# Tuning a minibinder against the flavoprotein NrdI

The target was NrdI, the class Ib ribonucleoside-diphosphate reductase assembly flavoprotein from Aerococcaceae.

Target sequence: MLVYMSVVGNTRAFVNKVDHPKLEITEDNCQEVTVDEDFIAIIPTYDEGTTELMWRFMETGDNAKFCRGVMGGGNRNFAQLFCYTAKDFAEDFQVPLLHMFEFQGSAYDVDLLEKEISKIDNSTHSSR

Starting 64-residue minibinder: SDKEAVEIFRGYRRAAREAVKNGDAEAVRKILDEFKAIYDTFPEEMFQFLDGFIAYREKYLANN

Backbone model:
Amino acid sequence: MLVYMSVVGNTRAFVNKVDHPKLEITEDNCQEVTVDEDFIAIIPTYDEGTTELMWRFMETGDNAKFCRGVMGGGNRNFAQLFCYTAKDFAEDFQVPLLHMFEFQGSAYDVDLLEKEISKIDNSTHSSR
Amino acid sequence: SDKEAVEIFRGYRRAAREAVKNGDAEAVRKILDEFKAIYDTFPEEMFQFLDGFIAYREKYLANN
């Protein structure tokens, strides 16, 4: 499963390039939804006040236990701040930072996402 | 350098998050006071992210 948030639509456009179950996290649902399968988190780069809803989702129920890694979306015009939100997420929840992409992602970025999806779908370790 | 500035900012964010997890509002206040004292040393292109960090943690202090 792909669990993501989107502000201006770039992250949503990226995840919509693959045919796989998706869950968009919003202010309205971040403390109301729980997951029961492995997922990859996909998070854009913004200030903490904007992206903290993903932290609230992770801290709801057992959601964090199902996260296998995170991908960051960003804009390289932010230079050294590029994907810092995803880096903080990976560090705070001790999950791998799997990939970083710009805007809505290239074909290369989609290929990497599909490879990571195959890893979690091919896992037989559903017991947690 | 700009890389050092980002790592300093991320360090303050990490410290503030840890203080909130510990329920230590006084530590959060001290962290924010120290961060605000060096705010003008950051590159201007970072200010929107610094402002969002400060505003988010000020909400914690207002409620604790």
């Amino acid at each position: 499963m792909l669990v993501y948030m989107s502000v201006v639509g770039n992250t949503r456009a990226f995840v919509n390039k693959v045919d796989h179950p998706k869950l968009e996290i919003t202010e309205d649902n971040c403390q109301e939804v729980t997951v029961d399968e492995d997922f990859i988190a996909i998070i854009p780069t913004y200030d903490e006040g904007t992206t903290e809803l993903m932290w609230r989702f992770m801290e709801t129920g057992d959601n964090a236990k199902f996260c296998r890694g995170v991908m960051g979306g960003g804009n390289r015009n932010f230079a050294q701040l590029f994907c810092y939100t995803a880096k903080d997420f990976a560090e705070d929840f001790q999950v791998p930072l799997l990939h970083m992409f710009e805007f809505q992602g290239s074909a290369y970025d989609v290929d990497l996402l599909e490879k990571e999806i195959s890893k979690i779908d091919n896992s037989t370790h559903s017991s947690r | 350098s700009d890389k050092e500035a980002v790592e300093i900012f991320r360090g303050y964010r990490r410290a503030a998050r840890e203080a909130v997890k510990n329920g230590d509002a006084e530590a959060v206040r001290k962290i924010l006071d120290e961060f605000k004292a060096i705010y003008d040393t950051f590159p201007e292109e970072m200010f929107q992210f610094l402002d969002g960090f400060i505003a988010y943690r000020e909400k914690y202090l207002a409620n604790n």

The site combined an acidic stretch of the target (Glu48, Glu59, Asp88, Glu91 and Asp92) with a hydrophobic patch (Tyr46, Phe78, Leu81 and Tyr84). The binder met it with its first and third helices.

All structures and binding changes described here were computed predictions, not experimental observations. Each candidate carried substitutions in the template, meaning the best binder so far, and was compared with it.

## 1. R13V

Swapped into the template, R13V impaired predicted binding. The binder's Arg13, on helix 1, had formed salt bridges with the target's Glu48, Asp88 and Asp92. Short, neutral valine kept only the packing against Glu48. Neighboring binder arginines found new partners, but apparently could not compensate.

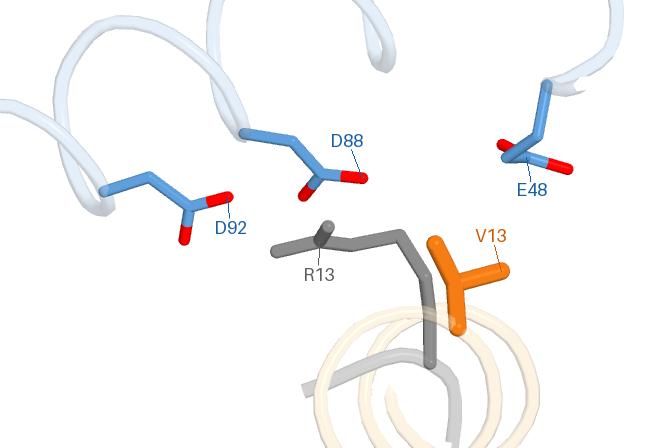
R13V near target Glu48, Asp88 and Asp92, with the old side chain gray, the new one orange and target residues blue. Dashes in these pictures mark polar contacts in a single prediction; some don't hold up in repeat predictions, and the text doesn't count them.

## 2. R10Y, F49M, Y56S

Following R10Y, F49M and Y56S, the binder was predicted to bind far more weakly. The substitutions removed an arginine paired with target Asp88 and Glu91, plus two aromatic rings that packed against the target. No reliable pose emerged, and the damage could not be apportioned.

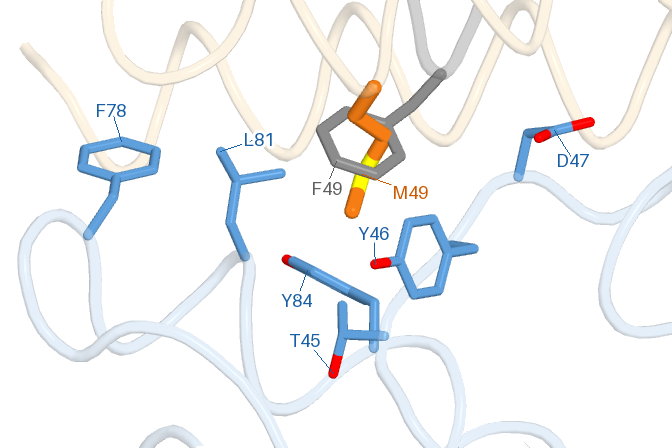
F49M beside target Tyr46, Phe78, Leu81 and Tyr84.

## 3. F9M, F49L, Y56I

The modelled outcome of F9M, F49L and Y56I was a greatly destabilized complex. All three positions stayed hydrophobic but lost their rings, suggesting that greasiness alone was insufficient somewhere among them. The new contacts were too uncertain to read.

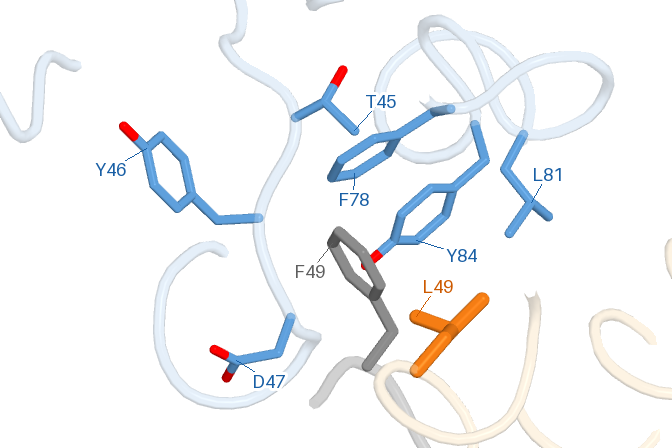
F49L beside target Tyr46, Phe78, Leu81 and Tyr84.

## 4. F49M

On its own, F49M severely impaired predicted binding. The binder's Phe49, on helix 3, had rested against target Tyr46, Phe78, Leu81 and Tyr84. Methionine reached target Asp47 but lost Leu81, as did the binder's Phe9. A flexible chain probably filled this patch less well than a flat ring.

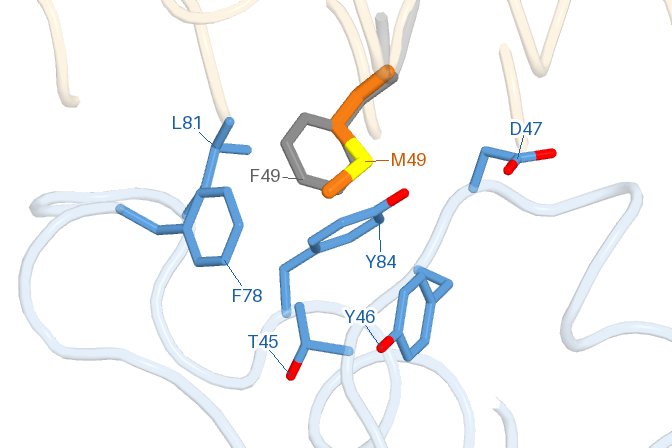
F49M with target Tyr46, Asp47, Phe78, Leu81 and Tyr84.

## 5. R10M, R17I, F49Y

After R10M, R17I and F49Y, computed binding was much weaker, with no dependable pose. Two salt-bridging arginines were gone, including the binder's Arg17, which had paired with target Glu59 and Asp92 and leaned on Trp55. The effect of tyrosine's added hydroxyl could not be separated from those losses.

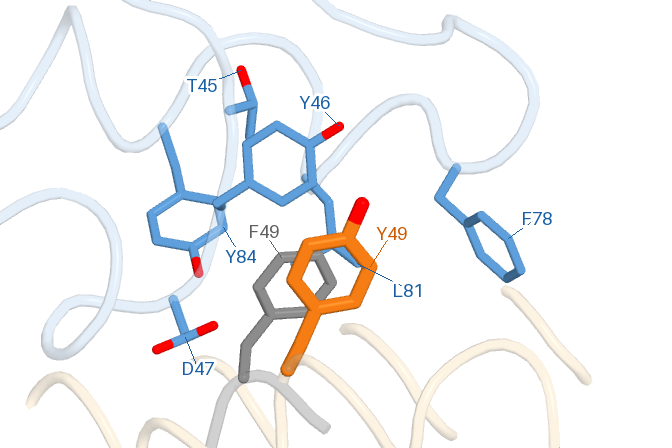
F49Y beside target Tyr46, Phe78, Leu81 and Tyr84.

## 6. R10K

R10K strongly destabilized the modelled complex. The binder's Arg10 had bridged target Asp88 and Glu91, whereas lysine held only Glu91. The binder's Phe9 also lost its packing on target Leu81 and Tyr84. Since the charge was unchanged, arginine's broad guanidinium group, able to engage two carboxylates, probably mattered.

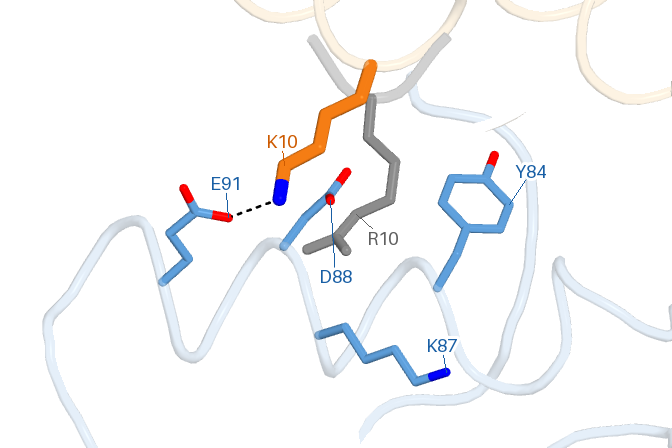
R10K near target Tyr84, Asp88 and Glu91.

## 7. V6I, R10L, R17I

Introduced together, V6I, R10L and R17I sharply reduced predicted binding. Isoleucine added bulk where the binder's Val6 had met target Gln80 and Leu81, while two arginines became hydrocarbons unable to pair with acids. Lost charge pairing was a plausible cause, though the binder could not be placed reliably.

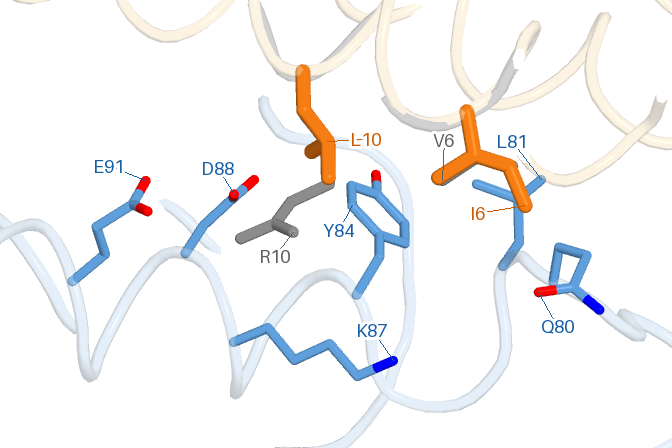
R10L and V6I overlaid on the template's pose, near target Gln80, Leu81, Asp88 and Glu91.

## 8. F53T

Following F53T, the binder was predicted to bind more strongly. Its Phe53, on helix 3, had only grazed target Glu48, and threonine formed a hydrogen bond to that residue. A small hydroxyl-bearing side chain likely suited the acidic neighbor better than a nonpolar ring. This candidate became the template.

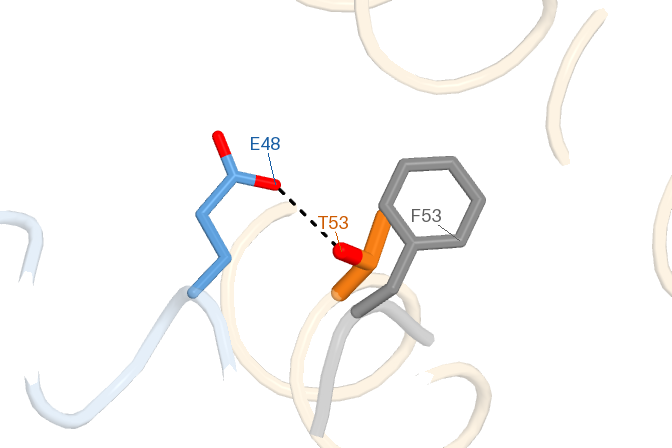
F53T next to target Glu48.

## 9. R10Q

The computed result of R10Q was a far less stable complex. Glutamine packed against and hydrogen-bonded to target Asp88, but both of Arg10's salt bridges vanished. The binder's Lys3 and Phe9 also lost contact with target Gln80 and Leu81, respectively. Polarity without charge seemed inadequate here.

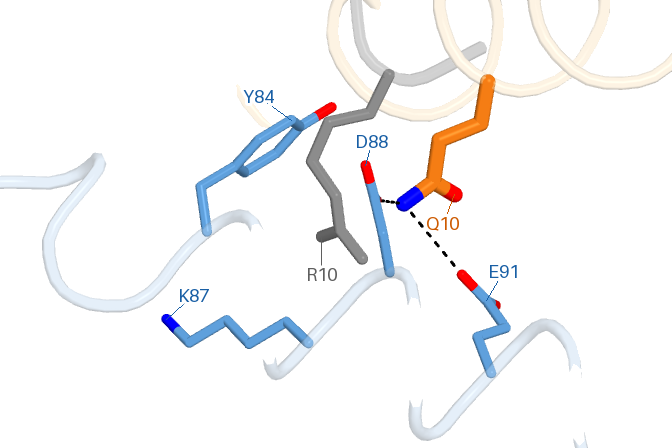
R10Q near target Asp88 and Glu91.

## 10. V6A, R10Y, T53E

Placed in the template, V6A, R10Y and T53E badly impaired predicted binding, leaving no trustworthy pose. Alanine offered less packing surface, tyrosine lacked arginine's charge, and glutamate replaced the hydrogen-bonding threonine with a charge that might repel target Glu48.

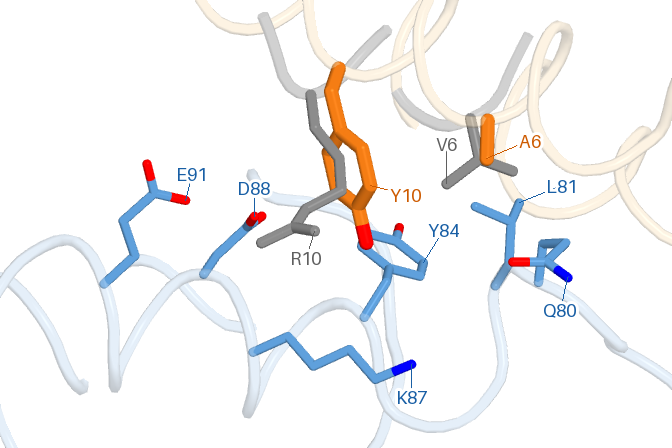
R10Y and V6A near target Gln80, Leu81, Asp88 and Glu91.

## 11. R13M

With R13M, the binder was expected to bind much more weakly. Methionine packed against target Glu48 and Tyr84 but could not replace Arg13's salt bridges. As with valine, hydrophobic contact appeared a poor trade for a positive charge amid the target's acids.

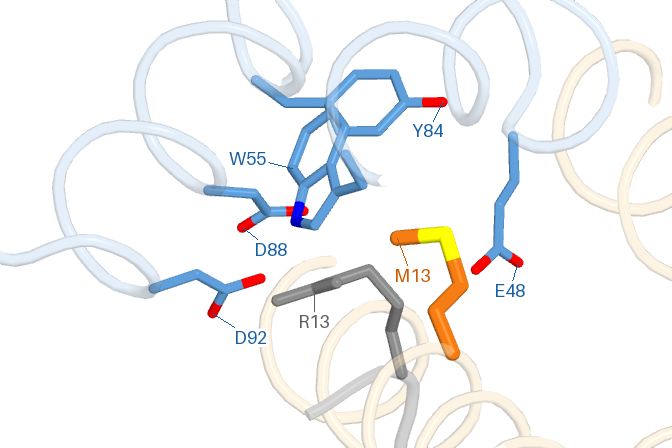
R13M among target Glu48, Tyr84, Asp88 and Asp92.

## 12. R13A, Q48Y, R57Y

Together, R13A, Q48Y and R57Y greatly destabilized the predicted complex. The binder's Arg13 and Arg57 had both paired with target Glu48, whereas its Gln48 had only brushed target Asp47. The missing arginines were the likelier cause, although the new arrangement was unresolved.

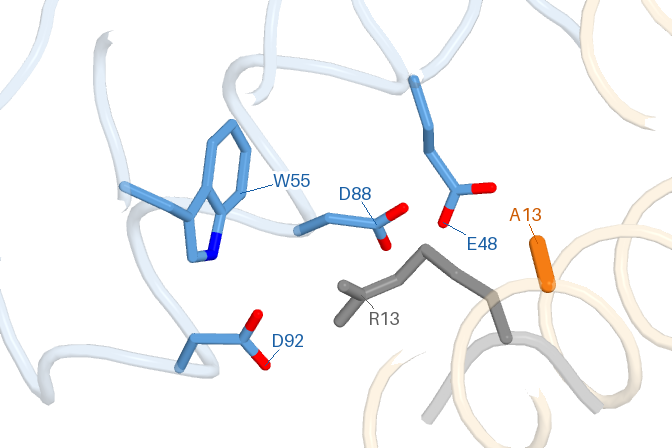
R13A near target Glu48, Asp88 and Asp92.

## 13. D2E, R10Q, R13Y

Swapping in D2E, R10Q and R13Y severely weakened computed binding and gave no convincing pose. The binder's Asp2 had hardly touched target Gln80, but both arginines had bridged to target Asp88. R10Q had already been very costly alone.

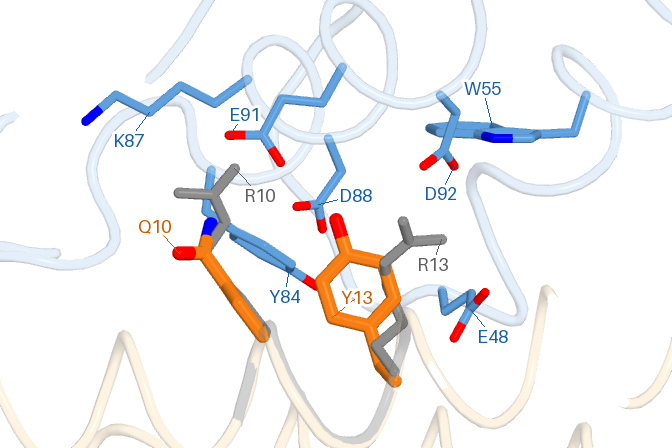
R13Y and R10Q overlaid on the template's pose, near target Glu48, Asp88, Glu91 and Asp92.

## 14. D2S, F9M, R14K

Following D2S, F9M and R14K, predicted binding was stronger. Each new residue kept its predecessor's contacts: Ser2 skimmed target Gln80, Met9 packed against target Leu81 and Tyr84, and Lys14 paired with target Glu91. The binder's Arg10 gained packing on Tyr84, which may have helped, but no single substitution could be credited. All three were carried into the new template.

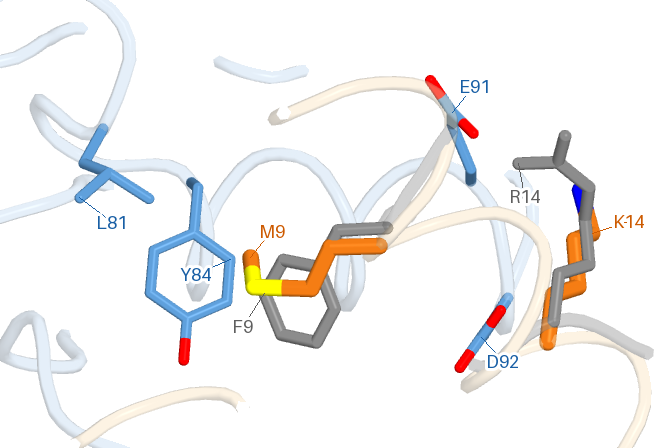
F9M and R14K with target Leu81, Tyr84, Glu91 and Asp92.

## 15. R10K, E45P, F49E

The modelled outcome of R10K, E45P and F49E was a much less stable complex of uncertain geometry. Besides repeating the costly lysine, this candidate risked distorting helix 3 with proline and put a charge where the binder's Phe49 had met the hydrophobic patch.

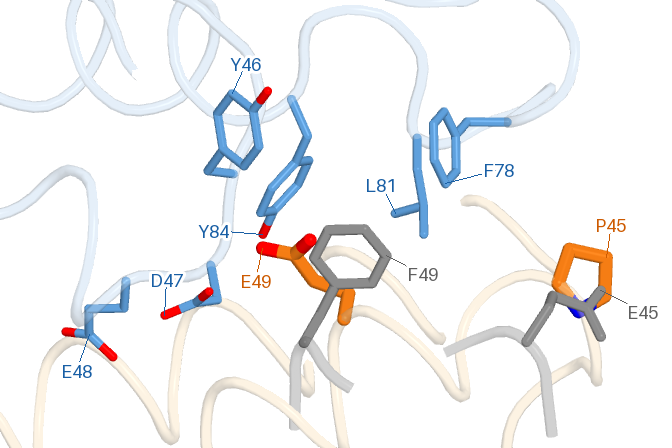
F49E and E45P near target Tyr46, Asp47, Phe78, Leu81 and Tyr84.

## 16. S1G

Introduced into the template, S1G impaired predicted binding. Neither serine nor glycine made a lasting target contact from the binder's N-terminus, so the contacts did not explain the result.

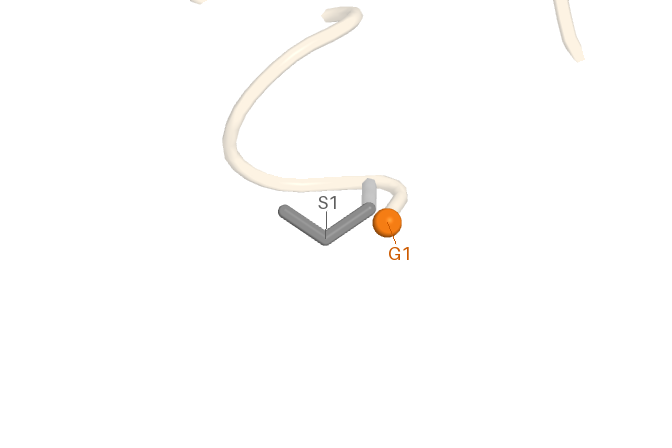
S1G, with no target residue close enough to be drawn.

## 17. S2N, F49L, G52K

After S2N, F49L and G52K, the binder was predicted to bind far more weakly. Its Asn2 and Lys52 packed against target Gln80 and Asp47, respectively, but Leu49 missed target Tyr46 and Phe78, which the ring had reached. The binder's Arg10 also lost target Tyr84, and its Arg17 lost target Asp92. F49L was a likely contributor, though it was not tested alone.

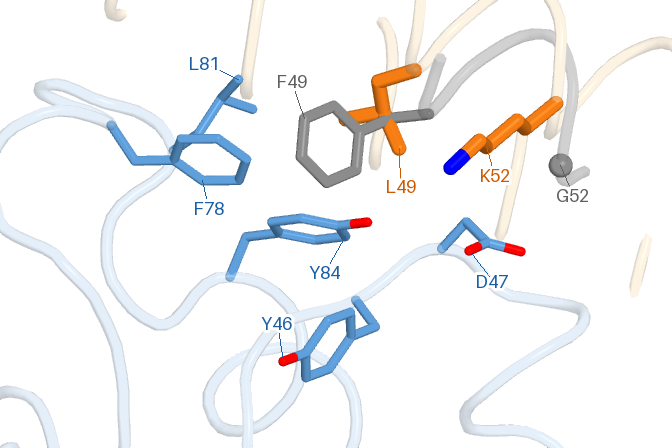
F49L and G52K near target Tyr46, Asp47, Phe78, Leu81 and Tyr84.

## 18. K14R

K14R left the modelled stability of the complex about the same, and the template kept lysine. Either side chain formed the salt bridge to target Glu91. This reversal suggested that the gain in candidate 14 came from D2S, F9M or both.

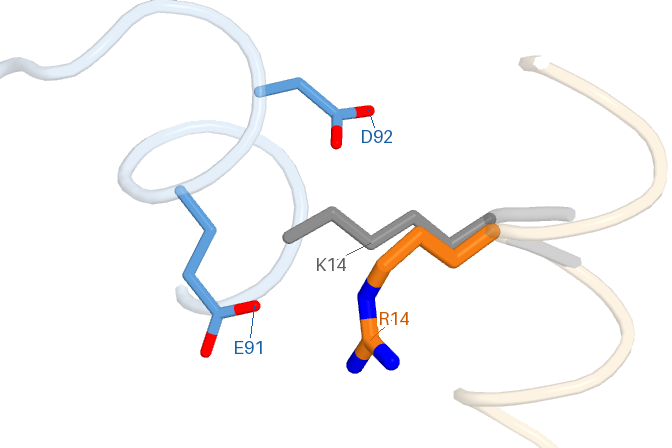
K14R near target Glu91 and Asp92.

## 19. F49K

Swapped into the template, F49K drastically impaired predicted binding, and no reliable pose remained. Lysine probably could not reproduce the ring's packing, and burying its charge against the target's hydrophobic patch would be costly.

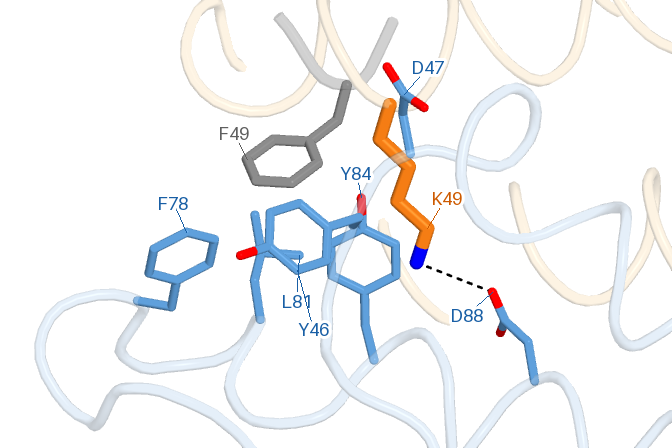
F49K beside target Tyr46, Phe78, Leu81 and Tyr84.

## The final design

The best design was candidate 14, which carried D2S, F9M, R14K and F53T. It was predicted to bind far better than the starting binder, and its interface was modelled with confidence.

Final sequence: SSKEAVEIMRGYRKAAREAVKNGDAEAVRKILDEFKAIYDTFPEEMFQFLDGTIAYREKYLANN

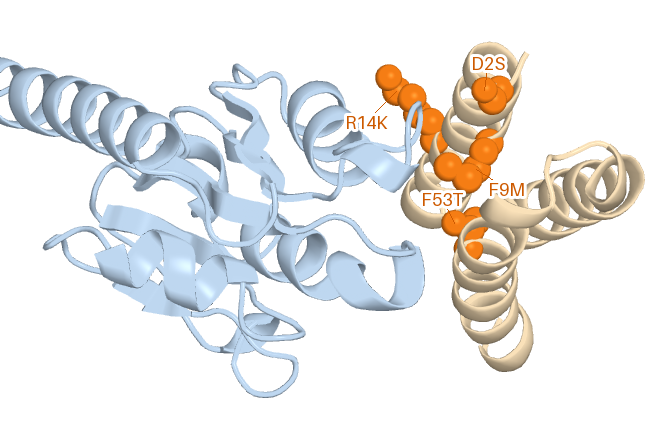
The final complex, with the target pale blue, the binder pale orange and side chains that differ from the start as orange spheres.

## What this target wants from a binder

The predictions favored arginine at binder positions 10 and 13, spanning the target's Glu48, Asp88, Glu91 and Asp92, and phenylalanine at binder position 49, covering the hydrophobic patch. Every replacement tried at these positions fared worse, even lysine for Arg10.

Around that core, they favored a small hydrogen-bonding threonine at binder position 53, facing target Glu48. Position 14 accepted lysine or arginine, and position 9 accommodated methionine alongside other substitutions. The binder's Val6, Arg17, Tyr56 and Arg57 supplied further packing and salt bridges, though none was varied alone.

The predictions argued against trading the central arginines for neutral side chains, or Phe49 for an aliphatic or charged one. The gains came from keeping those anchors and adjusting the residues around them.